# Designing a nanobody against an IS30 family transposase

The target is an IS30 family transposase from Rhizobiaceae.

Target sequence: MIPLDYRISQRPDFIGDRSQFGHWEGDLLIARRELGDTNVTSLVERKSRYTVMIKNRSRHSRPIIDKIIDAFSPLPAFARQSFTFDRGTEFRGFRALEDGIGARSWFCDPNSPWQKGAVENTNKRIRRFMPGDTDLSNVAQQQLVDLAHHLNSLPRKCLGYKTPAEVFMAHLRECG

Starting nanobody, numbered sequentially along the chain: EVQLVESGGGLVQAGGSLRLSCVASGISISGNILAWYRQPPGNERDWVATISSGGTKYADSVKGRFTVSRDNAKNTLYLQMNSLEPEDTATYYCWDLYNWIWGQGTLVTVSS

Predicted structure:
């Protein structure tokens, strides 16, 4: 059961309108059941649309959360303020994010994908390259990095035709 | 096996100079957004300088003293640090934004 104070209804409005930097949306890209447990965490920074992708060999929460901690711990705190997830069991380890890197977790209402619109949009782009029948065990982490690089280097209309990488780095330079 | 490895740190007197190197392996730095960050003792990492296809940018605290450059043939990022001050004491990290990878850092100590 997700505690009441971690539910998205308690998330400050400024996170919801994407006006502040350092707030991420997270989701898992899961292969069909017969293809095993390998999955990919997709993480999208809401203001810049910057995308990070992490391969997981299991759906257990602790390894998944530990990899998020490892990827984000070197960043300054203002760049990793919160993560919004669905209520999947793979994110039950969310308290470890708070303990490890000080990041607050927020959990969407059931069946409410619009509450994570940035990562849902990015997942559609990812699925063009890795359709649902992809055997993710055969996708190396470096291939995910290369795909994220491609997505992060594309000019976006919603960013005034700047790329996610340009916008993300501009905010990192400003110290929050 | 993608790696960034910083070197060139050390102890230097105030007013001195150091040149830091960050050698990349397993990736090309050409056309990437690369940055230097520093972490003073007991503090968070602070941005120092960025190099991209659009040029270079510097934190106000280092403008005129530090110069970031890259040598694509050697796959190496540099930070030339002149007129060092005790406040520049920190561990210096290179960062490759697109590959989402940090180096392990090189310590710079500036004594008065």
């Amino acid at each position: 059961m997700i505690p009441l104070d971690y539910r998205i209804s308690q998330r400050p409005d400024f996170i919801g309108d994407r006006s502040q930097f350092g707030h991420w949306e997270g989701d898992l890209l899961i292969a069909r059941r017969e293809l095993g447990d390998t999955n990919v965490t997709s993480l999208v920074e809401r203001k810049s649309r910057y995308t990070v992708m992490i391969k997981n060999r299991s759906r257990h929460s602790r390894p998944i959360i530990d990899k998020i901690i490892d990827a984000f711990s070197p960043l300054p705190a203002f760049a990793r303020q919160s993560f919004t997830f669905d209520r999947g069991t793979e994110f039950r380890g969310f308290r470890a994010l708070e303990d490890g890197i000080g990041a607050r977790s927020w959990f969407c209402d059931p069946n409410s994908p619009w509450q994570k619109g940035a990562v849902e949009n990015t997942n559609k782009r990812i699925r063009r390259f890795m359709p649902g029948d992809t055997d993710l065990s055969n996708v190396a982490q470096q291939q995910l990095v290369d795909l994220a690089h491609h997505l992060n280097s594309l000019p976006r209309k919603c960013l005034g035709y700047k790329t996610p990488a340009e916008v993300f780095m501009a905010h990192l330079r400003e110290c929050g | 096996e993608v790696q960034l490895v910083e070197s060139g740190g050390g102890l230097v007197q105030a007013g001195g100079s150091l040149r830091l190197s960050c050698v990349a392996s397993g990736i090309s730095i050409s056309g990437n957004i690369l940055a230097w960050y520093r972490q003073p003792p007991g503090n968070e990492r602070d941005w120092v300088a960025t190099i991209s296809s659009g040029g270079t940018k510097y934190a106000d605290s280092v403008k005129g003293r530090f110069t970031v450059s890259r040598d694509n043939a050697k796959n190496t990022l540099y930070l030339q640090m002149n007129s060092l001050e005790p406040e520049d004491t920190a561990t210096y990290y290179c960062w490759d934004l697109y590959n989402w990878i940090w180096g392990q850092g090189t310590l710079v100590t500036v004594s008065s």

Every structure and outcome here was computed, with nothing measured in a lab.

## The CDR loops and the target's helices

The first trial made Ser52→Asp + Lys57→Gln + Asn99→Arg in the nanobody. In CDR2, Ser52 had no stable contact, and Lys57 lay against the target's similarly charged Arg173. In CDR3, Asn99 touched the target's Val145.

The predicted interaction suffered. Asp52 made no lasting contact, Gln57 hydrogen-bonded to Arg173, and Arg99 added a salt bridge to the target's Asp146. The binder's Tyr98 also bonded to Asp146 but left the target's Asn152 and Ala165, which may have outweighed the gains. The starting sequence remained the working design.

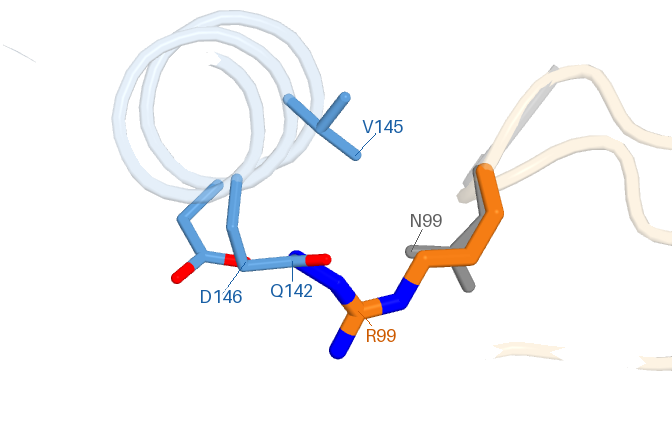
Asn99→Arg with the target's Gln142, Val145 and Asp146, showing the old side chain in gray, the new in orange and target residues in blue. Throughout, dashed lines are the polar contacts of just the one model drawn; the text follows the consensus of the predictions, so the two can differ.

Next came Tyr98→Gln + Asn99→Tyr. Tyr98 had rested on the target's His149, Asn152 and Ala165, and Asn99 on Val145.

In silico, affinity fell sharply, and the pair was dropped. Gln98 kept only His149, while Tyr99 covered Val145 and His149. Contacts gained elsewhere perhaps could not replace the ring that had bridged two target helices.

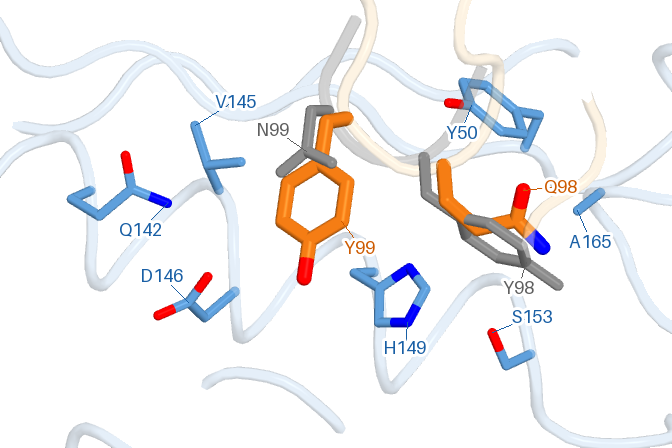
Tyr98→Gln + Asn99→Tyr with the target's Val145, His149 and Ala165.

Leu97→Tyr + Tyr98→Lys changed that bridging tyrosine and its neighbor. Leu97 had made a backbone hydrogen bond to the target's Tyr50 and nestled against Tyr50, Ala165, Phe168 and Met169.

This rendered the modelled binder far less sticky, and it was set aside. Tyr97 moved to the target's Pro74, Leu75 and Leu172, while Lys98 took over the Tyr50 bond. The binder shifted, losing framework contacts with the target's Pro74, Ala77 and Arg173. A ring may have been too big for leucine's place.

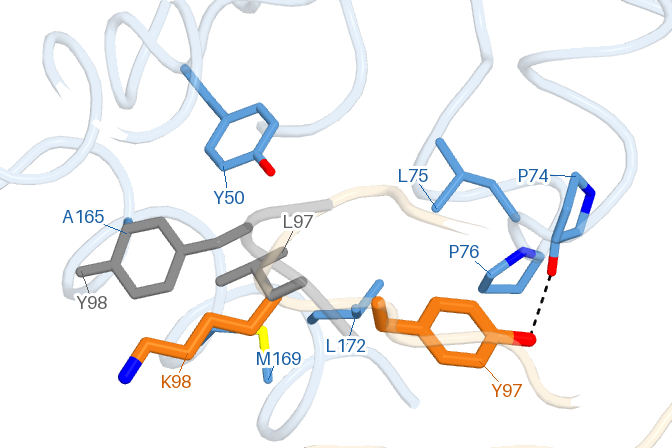
Leu97→Tyr + Tyr98→Lys with the target's Tyr50, Pro74, Leu75 and Met169.

Ala35→Met + Leu97→Phe + Tyr98→Leu paired changes at the same CDR3 contacts with one in CDR1, where Ala35 only grazed the target's Met169.

The variant was predicted to bind much worse and was discarded. No reliable binding arrangement emerged, so its contacts could not explain why, though crowding around Met169 was plausible.

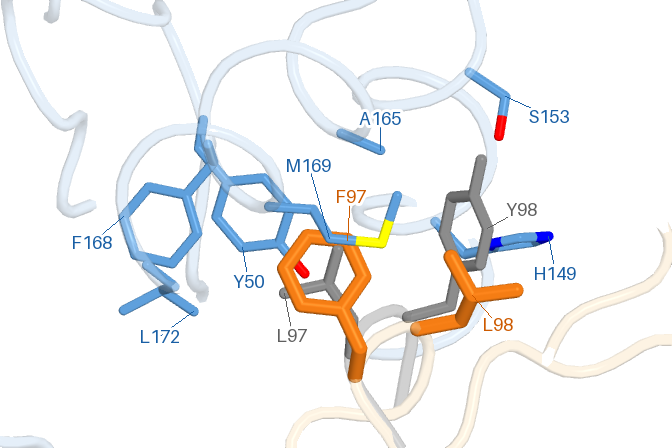
Leu97→Phe + Tyr98→Leu with the target's Tyr50, His149, Phe168 and Met169.

## CDR1 and CDR3 around the target's Met169

Ile33→Arg + Ala35→Trp altered CDR1 alone. Ile33 had lain on the target's Ala165 and Met169, with Ala35 at the edge of that methionine.

Predicted binding was severely impaired, so neither was kept. The binder found no convincing position. A long, charged side chain and a bulky ring may have fitted this close, nonpolar patch poorly.

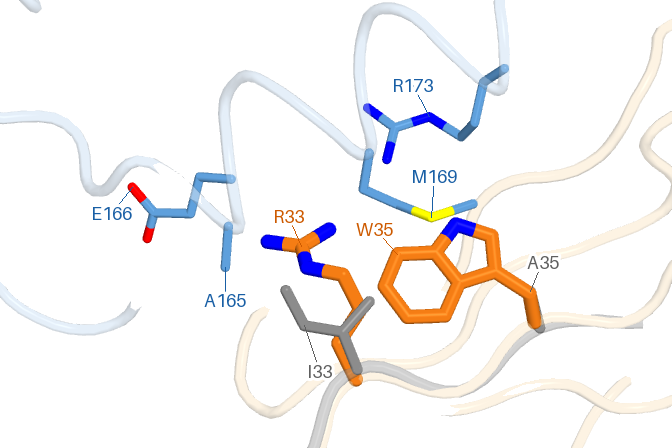
Ile33→Arg + Ala35→Trp, overlaid on the earlier design's pose, with the target's Ala165, Glu166 and Met169.

Ala35→Val + Tyr98→Asn + Asn99→Ile replaced the alanine near the target's Met169, the tyrosine on His149, Asn152 and Ala165, and the asparagine on Val145.

The computed interaction suffered badly, leaving the working design unchanged. Val35 had no steady partner, Asn98 touched only His149, and Ile99 stayed on Val145. The binder's Glu44 also lost its hydrogen bond to the backbone of the target's Ala77. In this setting, Asn98 apparently offered nothing to replace the lost packing.

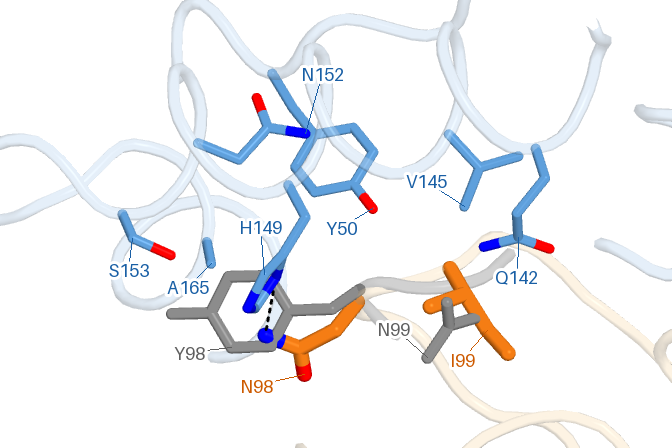
Tyr98→Asn + Asn99→Ile with the target's Val145, His149, Asn152 and Ala165.

Ala35→Gly + Leu97→Phe + Tyr98→Phe changed both Ala35 and Leu97 beside the target's Met169, and removed the hydroxyl from the ring on His149.

Modelled affinity dropped steeply, and the set was rejected. With no dependable placement of the binder, the cause stayed uncertain, although a ring at 97 was again a suspect.

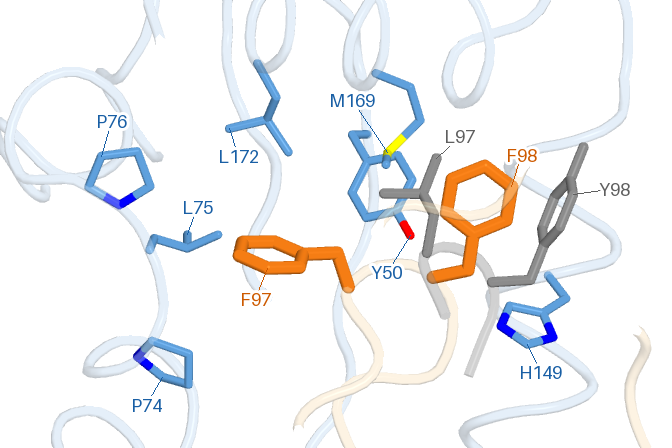
Leu97→Phe + Tyr98→Phe with the target's Tyr50, His149 and Met169.

Leu97→Tyr + Asn99→Tyr left Tyr98 intact, exchanging the leucine beside the target's Tyr50 and Phe168 and the asparagine on Val145.

The binder was predicted to be much less sticky, and this pair was dropped too. It had no trustworthy pose to inspect. Keeping Tyr98 had not been enough, consistent with a size limit at 97.

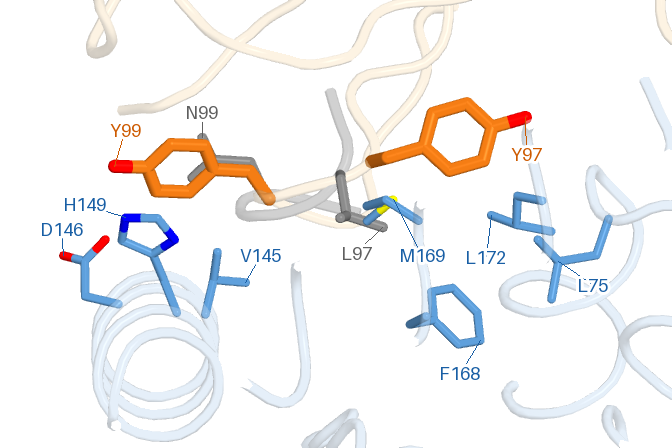
Leu97→Tyr + Asn99→Tyr with the target's Val145, His149, Phe168 and Met169.

Leu97→Val + Tyr98→His revisited the leucine among the target's Tyr50, Ala165, Phe168 and Met169, and the tyrosine spanning His149, Asn152 and Ala165.

This variant was predicted to bind better and became the working design. Val97 kept the Tyr50 backbone bond and the Met169 contact. His98 stayed on His149 and hydrogen-bonded to the target's Ser153. In CDR1, Asn32 bonded to His149, Ile33 reached the target's Glu166, and Ala35 settled on Met169. The smaller pair may have let both loops sit closer.

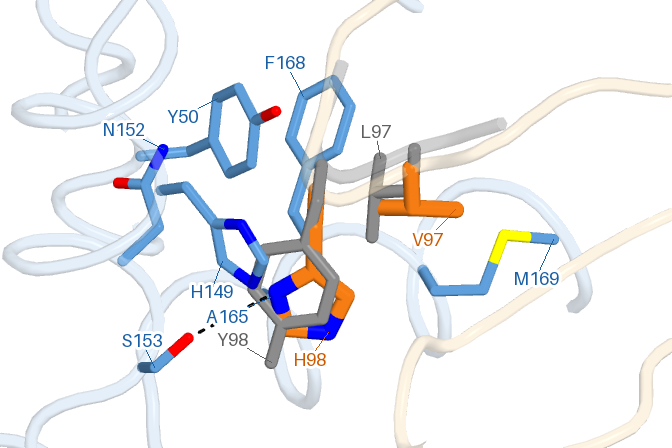
Leu97→Val + Tyr98→His with the target's Tyr50, His149, Ser153 and Met169.

## The nonpolar surface around the target's Phe168

Ile33→Val + Trp95→Tyr trimmed Ile33, which touched the target's Ala165, Glu166 and Met169, and CDR3's Trp95, which covered Leu75, Phe168 and Leu172.

Computed binding was heavily impaired, and the working design stood. The variant could not be placed with confidence. Either smaller side chain might have left nonpolar surface poorly covered.

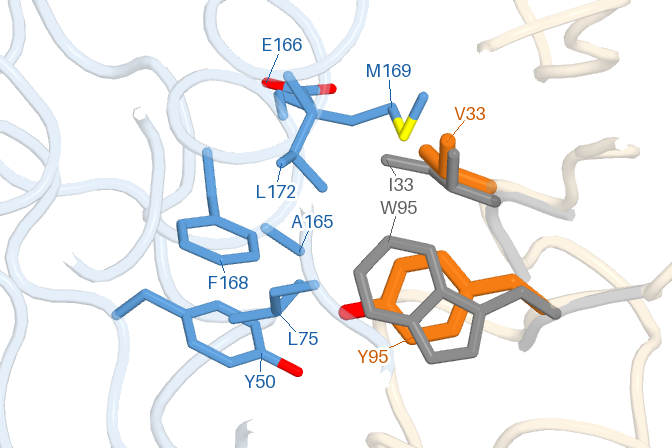
Ile33→Val + Trp95→Tyr with the target's Leu75, Phe168, Met169 and Leu172.

Ile27→Phe + Val97→Leu changed a CDR1 residue that just brushed the target's Gln142, along with the valine on Tyr50 and Met169.

The predicted interaction weakened greatly, so Val97 stayed. Phe27 found no stable contact. Leu97 regained packing on Tyr50, Ala165 and Phe168, but the binder's Asn32 and His98 lost their hydrogen bonds, and Ala35 left Met169. Leucine may have propped the loops away, though Phe27 could have contributed.

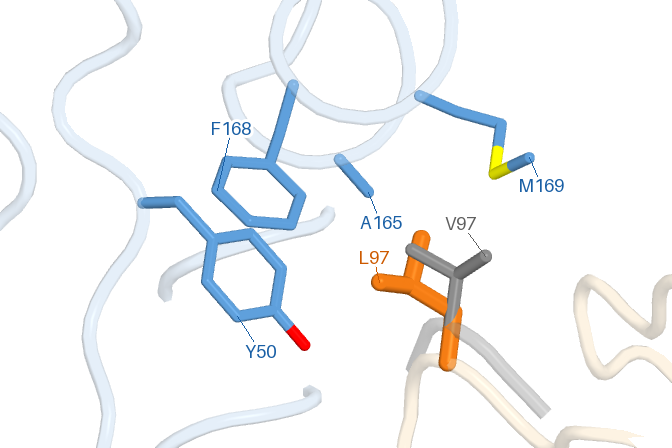
Val97→Leu with the target's Tyr50, Ala165, Phe168 and Met169.

Ile33→Phe + Ala35→Met + Trp100→Val altered both CDR1 contacts with the target's Met169, plus a CDR3 tryptophan. Trp100 had lain among the target's Trp24, Tyr50, Val52, Phe72, Leu75 and Phe168, hydrogen-bonding to the Ala71 backbone.

In silico, affinity declined sharply, and the variant was abandoned. It docked differently, with Phe33 on the target's Pro76 and Leu172, Met35 on Pro74, and Val100 on Val52 alone. Extra CDR1 bulk may have displaced it, but no mutation was tested separately.

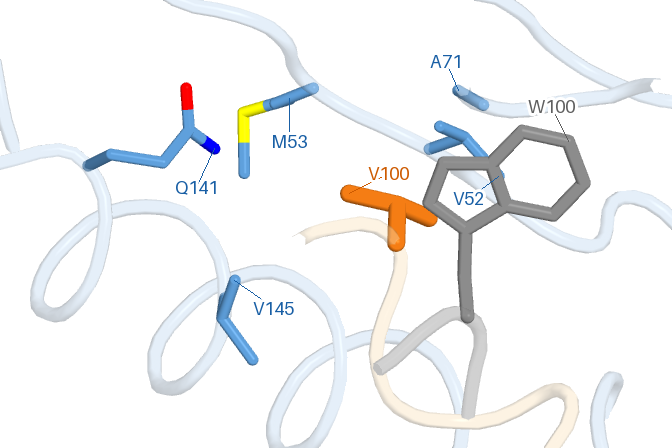
Trp100→Val, with the old binder overlaid on the new pose, near the target's Val52, Ala71 and Val145.

## The His149 helix and the neighboring pocket

Ser53→Arg + His98→Asn + Asn99→Arg came next. CDR2's Ser53 had no regular partner, His98 engaged the target's His149 and Ser153, and Asn99 touched Val145.

The modelled binder became stickier, and all three mutations joined the working design. Arg53 had no steady contact. Asn98 kept histidine's partners and added a backbone hydrogen bond to the target's Asn152, while Arg99 spanned Val145 and His149. Asn98 and Arg99 had each appeared in unsuccessful variants, so their surroundings, perhaps Val97, probably mattered.

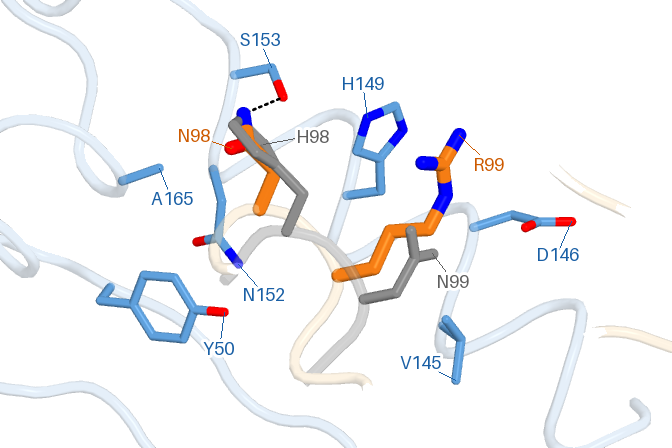
His98→Asn + Asn99→Arg with the target's Val145, His149, Asn152 and Ser153.

Lys57→Gln + Asn98→Tyr replaced the lysine beside the target's Arg173 and the asparagine bonded to Asn152 and Ser153.

The interface was predicted to bind far worse, and both were rejected. Gln57 again hydrogen-bonded to Arg173. Tyr98 lay across the target's His149, Asn152, Ser153 and Ala165 without asparagine's hydrogen bonds, and the binder's Asn32 lost its bond to His149. Packing seemed a poor substitute for that polar network, although Gln57 might also have hurt.

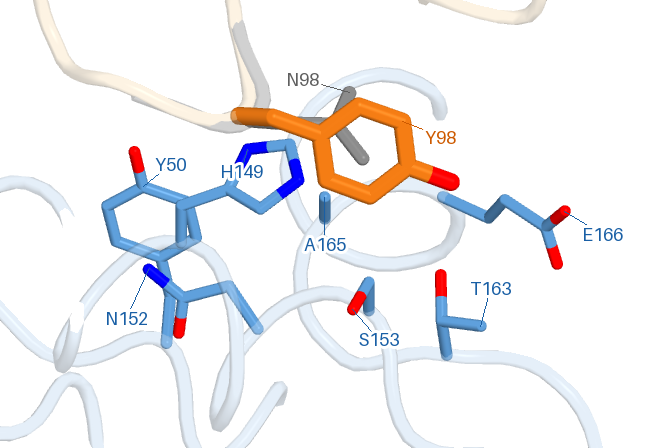
Asn98→Tyr with the target's His149, Asn152, Ser153 and Ala165.

Ser52→Asp + Trp100→Asn changed a serine with no lasting contact and the tryptophan in the target pocket lined by Trp24, Tyr50, Val52, Ala71, Phe72, Leu75 and Phe168.

Predicted binding improved, and both were carried forward. Asp52 remained without a steady partner, Asn100 only skimmed Tyr50, Val52 and Ala71, and the binder's Ile101 gained contact with the target's Val145. The contacts did not readily explain a gain after so much packing was lost.

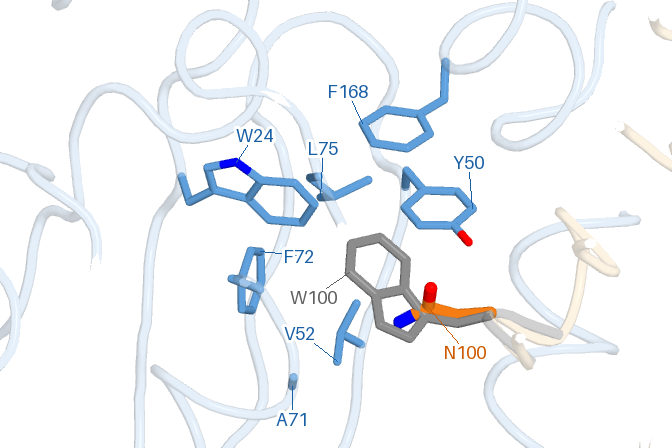
Trp100→Asn with the target's Trp24, Tyr50, Val52, Ala71 and Phe168.

## The whole interface

The best design carried Ser52→Asp + Ser53→Arg + Leu97→Val + Tyr98→Asn + Asn99→Arg + Trp100→Asn. It was predicted to bind far better than the start, with a confidently modelled interface in which Arg53 formed a salt bridge to the target's Glu166.

Final sequence: EVQLVESGGGLVQAGGSLRLSCVASGISISGNILAWYRQPPGNERDWVATIDRGGTKYADSVKGRFTVSRDNAKNTLYLQMNSLEPEDTATYYCWDVNRNIWGQGTLVTVSS

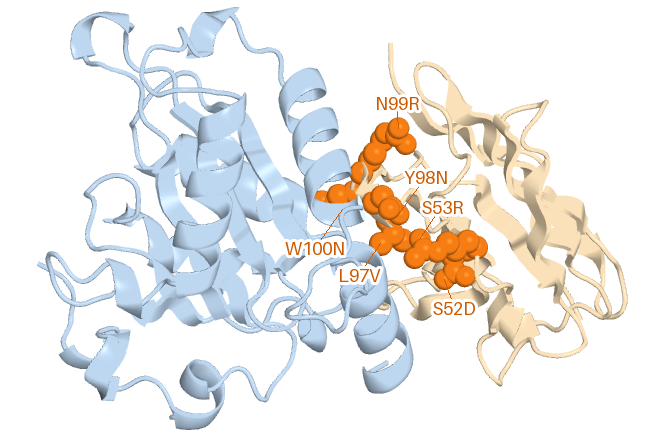
The final complex, with the target in pale blue, the binder in pale orange and side chains that differ from the start as orange spheres.

The predictions favored a close, nonpolar fit around the target's Met169, with isoleucine at binder position 33, alanine at 35 and valine at 97, whose backbone bonded to the target's Tyr50. Trp95 covered the target's Leu75, Phe168 and Leu172, while framework residues Tyr37, Glu44, Arg45, Trp47 and Trp102 supported the interface at Met169, Arg173 and the Pro74–Ala77 stretch.

Along the target's His149 helix, they favored hydrogen bonding from Asn32 and from a compact polar residue at 98, alongside Val97. Arg99 and Ile101 covered the target's Val145, and filling the pocket with tryptophan at 100 appeared unnecessary.

They argued against aromatic rings at 97, replacing Ile33 or Ala35, shrinking Trp95, and glutamine at 57, despite its relief of a like-charge pairing. Because every trial combined mutations, these preferences remain inferences.